Researcher: The target is a SnoaL-like domain protein from Pseudomonadota: MNFAEANKQLVREAFRPWEAGDSGPLFELIAEDVLWTVIGSTPASGVFHSKRALIDNAFAPLLDSLEDGLKTTFVDLAAEGEKVFLRFESTGHALNGVEYKQAYCWAMVMRDAKIVEITAYLDTDLLARVFA

The starting antibody Fv is: VH: QVQLVQSGAEVKKPGASVKVSCKAFGYIDTDPRSHWVRQAPGQGLEWVGWINLDDGTTNYAQKFQGRVTMTRDTSISTAYMELSRLRSDDTAVYYCARLGVDSSSPDQTTYWGQGTMVTVSS VL: DIQMTQSPSSVSASVGDRVTIACRASQSVFDSLNWYQQRPGKAPQLLIYAADKLASGVPSRFSGSGSGTDFTLTINSLQPEDFATYYCQQTLGRRLTFGGGTKLEIK

This is the structural model for those sequences.
């Protein structure tokens, strides 16, 4: 099994609990010092230099704007070399009435069985409307 | 030494509003959020919300959105919680608190007011 | 809001016993989880923060563990003053939530 296939298997297995509401296994796969970019200029967008910074400054504010959190569904993934591209969807209802039907692609770099870089691509207009 | 002193007990009818005050003696400089937590008789703790005493921003539990308003008067070091359209199930002790909820904070001490009993009965 | 479920709702135990109390979050809160102790007629007191760190002045017989969605408070060798109600609280989001509580009673 080459690195790409091994990395795909790690990500796929870590994602499975998230579909039942537990993102913990996937976030454990993410390095503490991950370089994490959320594209756009929304309140949750930016470049975060640690997993903690992303959680505190992007994920938690998004969660605070939602009624009952997110339901997350796997779509697919592909890998080449140390890169893994994960597609998934998240749905929720914002407190301001916006229906959050988000489609994500995380472009990831993996080293030593850990995710060390993430660029999150998403519908930034939709994300911005959740915070309006 | 920090001390939080709350206003006295209130008896209200359904549909009324109540405003509870929380005056701080001493100053906590590490976390500006003043929390409100209630406890119905024989029941558990229920977080109501917080107000940031520095900038006046608020966050409320989803259950209380649209019925609770938190304000402050910094000139007298006092936070307020007002709950409107009272129902009998709002009967509870209401605490103000300074909580150590930020895991990055070196201050692990929490401070709680003595509680204010709010009774809603027809 | 993130729902926090505690179990058991009550437990009877004797001085010297070891007791564990569970807390489950409806979604991952990572290590953003506190434990509080409330004695009858008193305000709650912080016991554990960040899942496993003892608050100042808390005896070492208390410990916390877990991350993500599943958390445990353990009291080794119960003392008479430990008979109280215990609450978990998630601190991940700006809107906090408490568990339903676990009442620890003397057997």
């Amino acid at each position: 099994m080459n690195f790409a296939e091994a990395n795909k298997q790690l990500v796929r297995e870590a994602f499975r609990p998230w579909e039942a509401g537990d993102s913990g296994p996937l976030f454990e796969l993410i390095a503490e010092d991950v370089l994490w970019t959320v594209i756009g200029s929304t309140p949750a967008s930016g470049v975060f230099h640690s997993k903690r910074a992303l959680i505190d400054n992007a994920f938690a504010p998004l969660l605070d704007s939602l009624e009952d959190g997110l339901k997350t569904t796997f779509v697919d993934l592909a890998a080449e070399g140390e890169k893994v591209f994960l597609r998934f969807e998240s749905t929720g209802h914002a407190l301001n009435g916006v229906e959050y039907k988000q489609a994500y692609c995380w472009a990831m770099v993996m080293r030593d069985a850990k995710i060390v870089e993430i660029t999150a691509y998403l519908d930034t207009d939709l994300l911005a409307r959740v915070f309006a | 030494q920090v001390q939080l002193v709350q206003s006295g007990a209130e008896v209200k009818k359904p549909g009324a509003s109540v405003k509870v005050s929380c005056k701080a003696f001493g100053y906590i400089d590490t976390d500006p959020r003043s929390h409100w937590v209630r406890q119905a008789p024989g029941q558990g703790l229920e977080w109501v919300g917080w107000i940031n005493l520095d900038d006046g921003t608020t966050n409320y539990a989803q259950k209380f959105q649209g019925r609770v308003t938190m304000t402050r008067d910094t000139s007298i070091s006092t936070a307020y919680m007002e709950l409107s359209r009272l129902r009998s199930d709002d009967t509870a002790v209401y605490y103000c608190a300074r909580l150590g909820v930020d895991s990055s904070s070196p201050d692990q001490t929490t401070y709680w007011g003595q509680g204010t009993m709010v009774t809603v009965s027809s | 809001d993130i729902q926090m479920t505690q179990s058991p709702s009550s437990v009877s135990a004797s001085v010297g016993d070891r007791v564990t109390i569970a807390c489950r979050a409806s979604q991952s809160v990572f290590d953003s989880l506190n434990w509080y102790q409330q004695r009858p007629g008193k305000a709650p007191q912080l016991l554990i923060y960040a899942a496993d760190k003892l608050a100042s002045g808390v005896p070492s017989r208390f410990s916390g563990s877990g991350s993500g969605t599943d958390f445990t408070l353990t009291i080794n060798s119960l003392q008479p003053e430990d008979f109280a109600t215990y609450y978990c609280q998630q601190t991940l989001g700006r809107r906090l939530t408490f568990g339903g509580g676990t009442k620890l009673e003397i057997k």

Modeller: Every structure and outcome here is computed from predictions of the binding interface, and none is measured.

Researcher: With each chain numbered sequentially, what does light Q27→M + light F30→T do in the first round?

Modeller: It ranks far lower than the start, which remains the incumbent. Light F30 originally rests against target F27, I55 and F59, while light Q27 only grazes the target. The variant cannot be placed reliably. Losing a ring from that hydrophobic patch is a plausible cause, but neither edit is isolated.

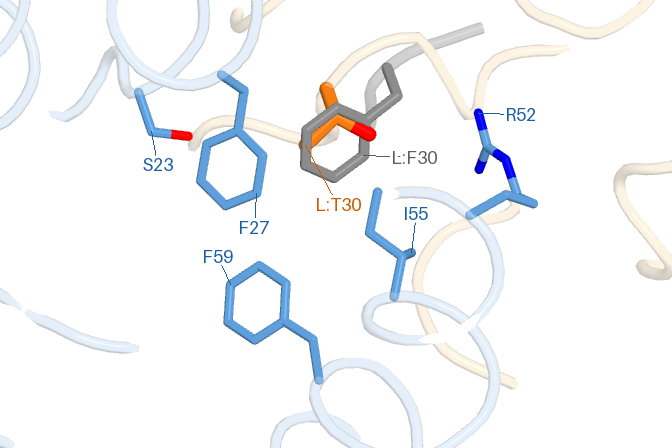
Light F30→T near target F27, I55 and F59, with the old side chain gray, the new one orange and target residues blue. The close-ups each come from a single predicted structure, whose polar contacts are dashed; the description keeps to bonds found in a majority of the models.

Researcher: What about light S32→Y?

Modeller: Predicted binding is much stronger, and this becomes the incumbent. The serine scarcely reaches target R52. Tyrosine hydrogen-bonds to target R52 and D56 and lies against both, as well as I55. It probably suits this helix because its ring covers nonpolar surface while its hydroxyl can engage charged side chains.

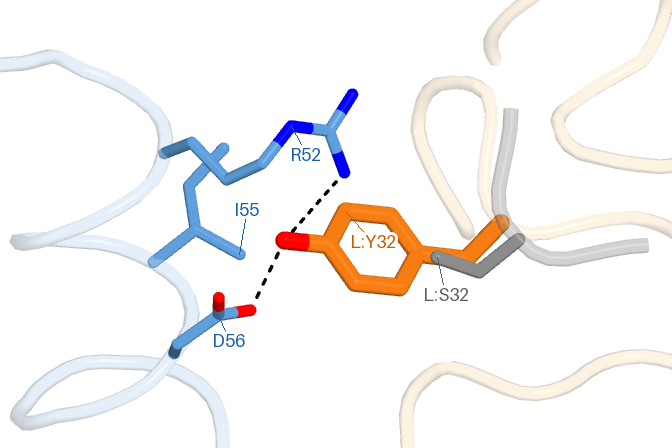
Light S32→Y beside target R52, I55 and D56.

Researcher: And heavy G100→P + light Q27→Y?

Modeller: The pair ranks higher, and both edits carry forward. In the incumbent, light Q27 touches target L63. Tyrosine keeps that contact, adds target G21, F59, G69 and L70, and hydrogen-bonds to W18. Heavy position 100 has no consistent contact either way. The tyrosine is the likelier contributor, though proline could help by stiffening its loop.

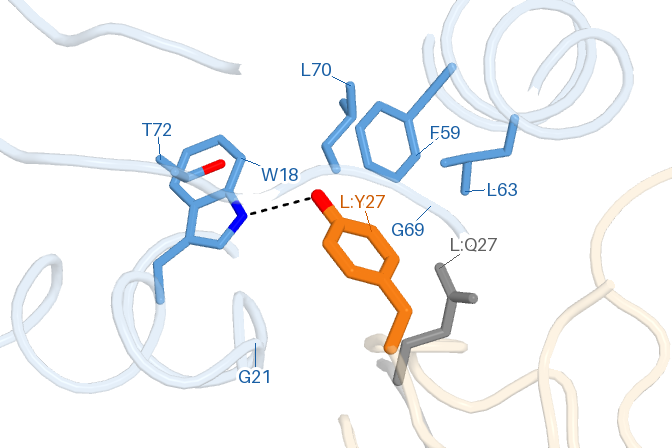
Light Q27→Y among target W18, G21, F59, L63 and L70.

Researcher: How does light Y27→T + light Y32→W fare?

Modeller: It is far inferior by the score, so the incumbent stays. The edits replace light Y27, which bonds to target W18, and light Y32, which bonds to target R52 and D56. No dependable binding arrangement emerges. Threonine may be too short, and tryptophan may be too bulky or miss the hydroxyl.

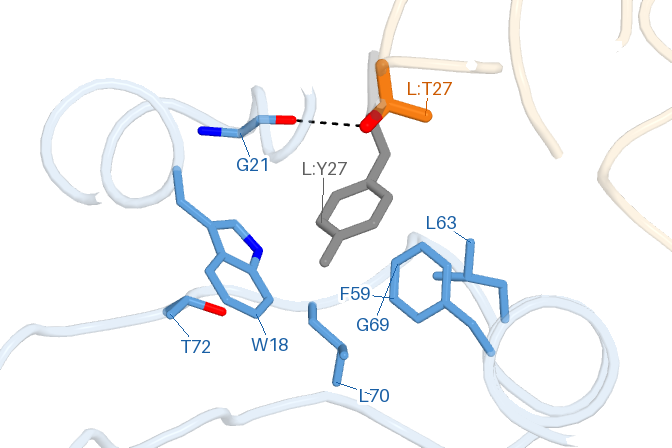
Light Y27→T with target W18, F59, L63 and L70.

Researcher: What happens with heavy R33→Y + light R94→K?

Modeller: Together they are expected to enhance affinity, and both join the incumbent. Heavy position 33 makes no lasting target contact before or after. Light K94 keeps the backbone hydrogen bond to target D64 but gives up arginine's salt bridge and packing there. Nearby, light R95 rearranges its bonding to target D64 and gains contact with target L95. These mixed changes do not clearly explain the gain.

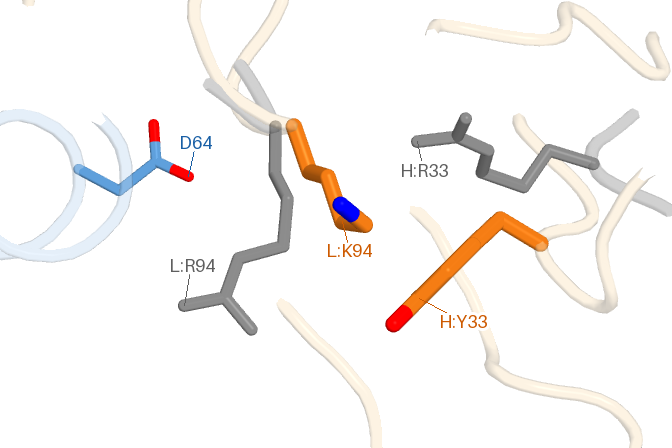
Light R94→K and heavy R33→Y, shown with target D64.

Researcher: Light Y27→W + light R95→V?

Modeller: Predicted binding is much weaker, and neither is kept. Light W27 touches target L63 and G69 but lacks tyrosine's hydrogen bond to W18 and its contacts with G21, F59 and L70. Light V95 loses arginine's hold on target D64 and L95. Either loss could account for the drop.

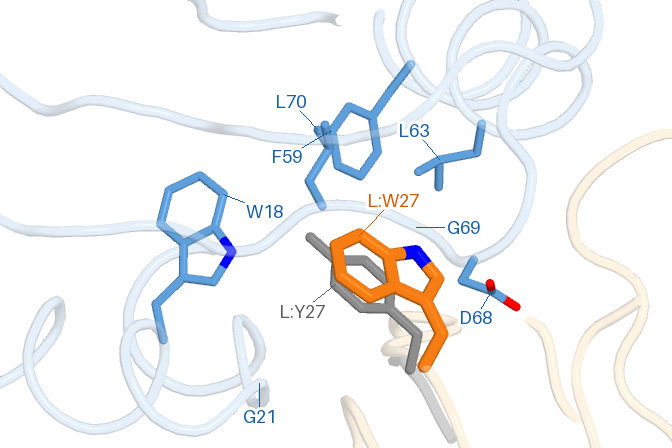
Light Y27→W near target W18, L63 and G69.

Researcher: What does light F30→V do alone?

Modeller: It ranks lower, so phenylalanine stays. Valine still meets target F27, I55 and F59, but its smaller side chain probably fills the patch less fully. Light Y32 also loses its hydrogen bond to target R52, suggesting that the effect spreads along the loop.

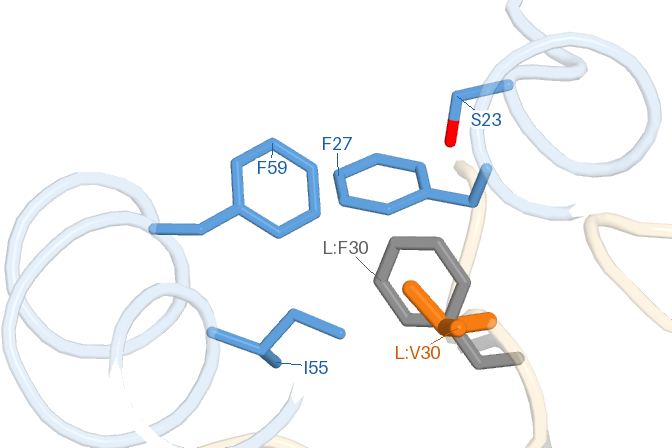
Light F30→V against target F27, I55 and F59.

Researcher: And in combination, as light F30→V + light G93→Y?

Modeller: That ranks far below the incumbent and is set aside. Light Y93 settles against target A60, L63 and D64, where glycine made little contact, but light V30 now only skims target S23, I55 and F59. The added bulk may shift the binder away from the hydrophobic patch.

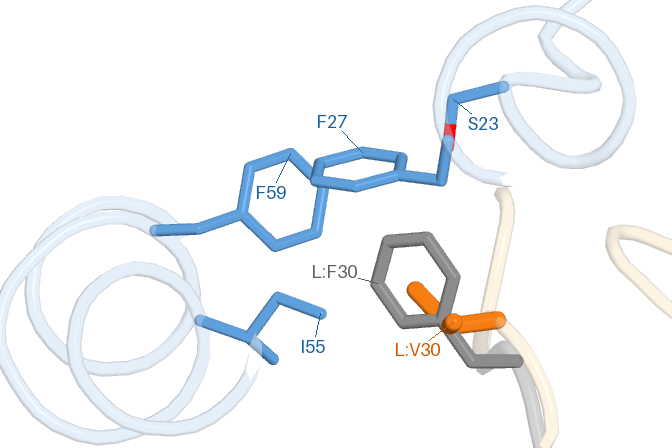
Light F30→V with target S23, F27, I55 and F59.

Researcher: What comes of light F30→Y + light Y32→V?

Modeller: The pair is expected to reduce affinity sharply, leaving the incumbent in place. Light Y30 retains phenylalanine's contacts with target F27, I55 and F59. Light V32, however, only brushes target R52 and I55, and the hydrogen bonds to R52 and D56 disappear. That points to light position 32, without excluding a cost from the new hydroxyl at 30.

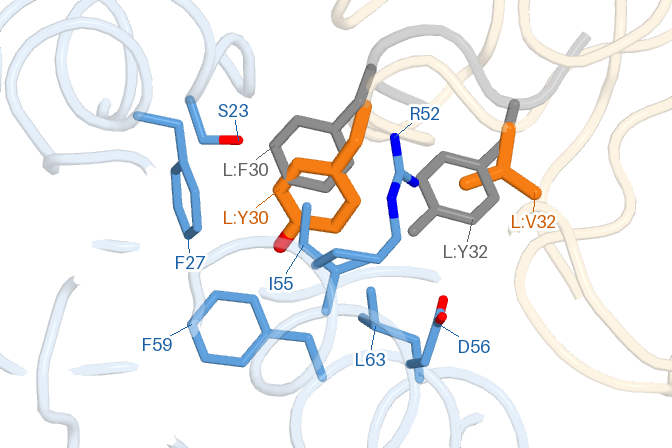
Light F30→Y and light Y32→V beside target F27, R52, I55, D56 and F59.

Researcher: How about light F30→Y + light L92→W?

Modeller: By the score it is far inferior, and both edits are dropped. In the incumbent, light F30 covers the hydrophobic patch and light L92 sits against target A60 and L63. The variant's placement is too uncertain to read contacts from. Crowding by the larger side chains is one possibility.

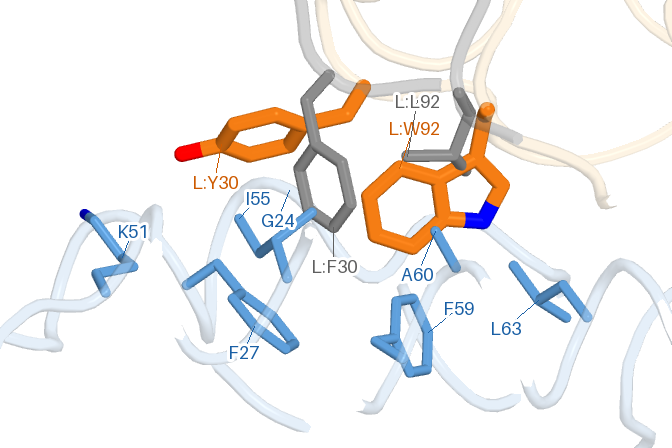
Light F30→Y and light L92→W laid onto the earlier design's pose, near target F27, I55, F59, A60 and L63.

Researcher: What does the round with light Y27→N + light D31→Y give?

Modeller: Much weaker predicted binding, so the incumbent holds. Light N27 hydrogen-bonds to the backbone of target L70, but loses the ring's packing and the bond to W18. Light D31 forms a salt bridge with target R52, whereas its replacement finds no stable partner. Both losses probably matter.

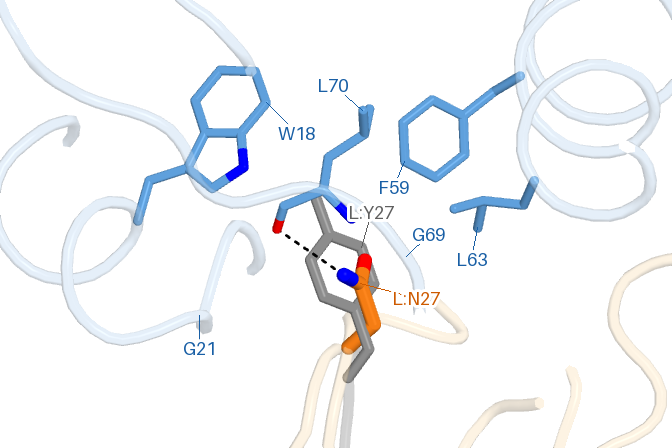
Light Y27→N among target W18, F59, L63 and L70.

Researcher: And heavy D29→F + light Y27→Q?

Modeller: This ranks lower and is not carried forward. Heavy position 29 has no persistent target contact with either residue. Back at light position 27, glutamine touches target G69 in place of tyrosine's broad packing and bond to W18. That supports a role for the tyrosine, though the heavy edit may act indirectly.

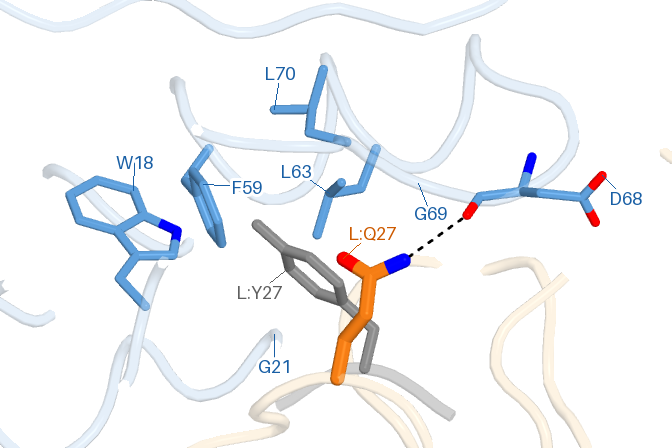
Light Y27→Q near target W18, L63 and G69.

Researcher: What about light S28→K + light G93→R?

Modeller: A large reduction in affinity is expected, and the incumbent is unchanged. Unlike glycine, light R93 forms a salt bridge with target D64 and bonds to the backbone of L63 and L66. But light K28 touches target G24, giving up serine's backbone bond with G21 and contact with D22. Light Y27 also loses target W18 and G21. The new polar contacts seem unable to offset that disturbance.

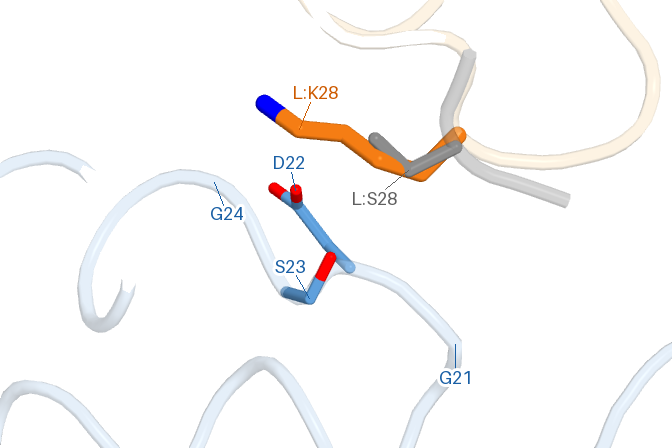
Light S28→K beside target G21, D22, S23 and G24.

Researcher: And light Y27→R + light R95→K?

Modeller: It ranks far lower, so neither edit stays. Light R27 holds none of tyrosine's contacts, and light K95 only grazes target D64, losing arginine's backbone bond there and its contact with target L95. Preserving the charge at light position 95 does not preserve its interactions here, though the two effects cannot be separated.

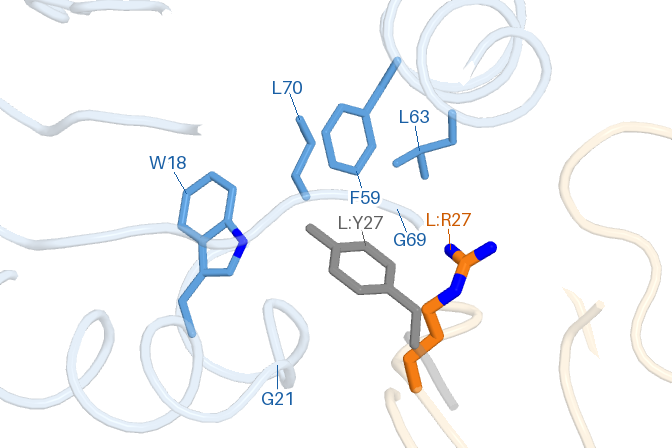
Light Y27→R with target W18, G21, F59, L63 and L70.

Researcher: Which design is best overall?

Modeller: The incumbent from the fifth round, which ranks far higher than the start. It carries heavy R33→Y + heavy G100→P + light Q27→Y + light S32→Y + light R94→K: VH: QVQLVQSGAEVKKPGASVKVSCKAFGYIDTDPYSHWVRQAPGQGLEWVGWINLDDGTTNYAQKFQGRVTMTRDTSISTAYMELSRLRSDDTAVYYCARLPVDSSSPDQTTYWGQGTMVTVSS VL: DIQMTQSPSSVSASVGDRVTIACRASYSVFDYLNWYQQRPGKAPQLLIYAADKLASGVPSRFSGSGSGTDFTLTINSLQPEDFATYYCQQTLGKRLTFGGGTKLEIK

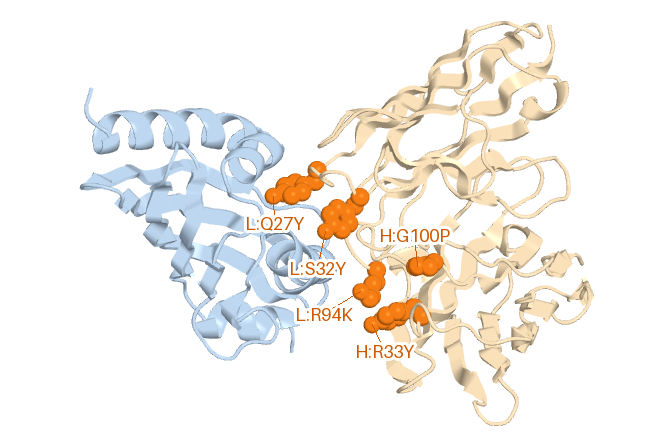
The whole complex, with the target pale blue, the binder pale orange and side chains that differ from the start as orange spheres.

Researcher: What does this target want from a binder?

Modeller: The predictions favor an interface led by aromatic residues in the first light-chain loop. Single edits give the clearest support to light Y32, bonding to target R52 and D56, and light F30, covering target F27, I55 and F59. Paired edits consistently favor light Y27, which combines a bond to target W18 with packing around F59, L63 and L70.

Around these, the favored design has a small light S28 beside target G21, an acidic light D31 opposite target R52, and a hydrophobic light L92 against target A60 and L63. Light K94 and R95 hold target D64 through their backbones. The heavy chain makes little direct contact.

The predictions argue against shrinking light F30 or replacing the tyrosines at light 27 and 32. Bulkier residues at light 28, 92 and 93 also look unfavorable, though they appear only in paired edits. Avoid gaining new contacts at the expense of those the aromatic residues already make.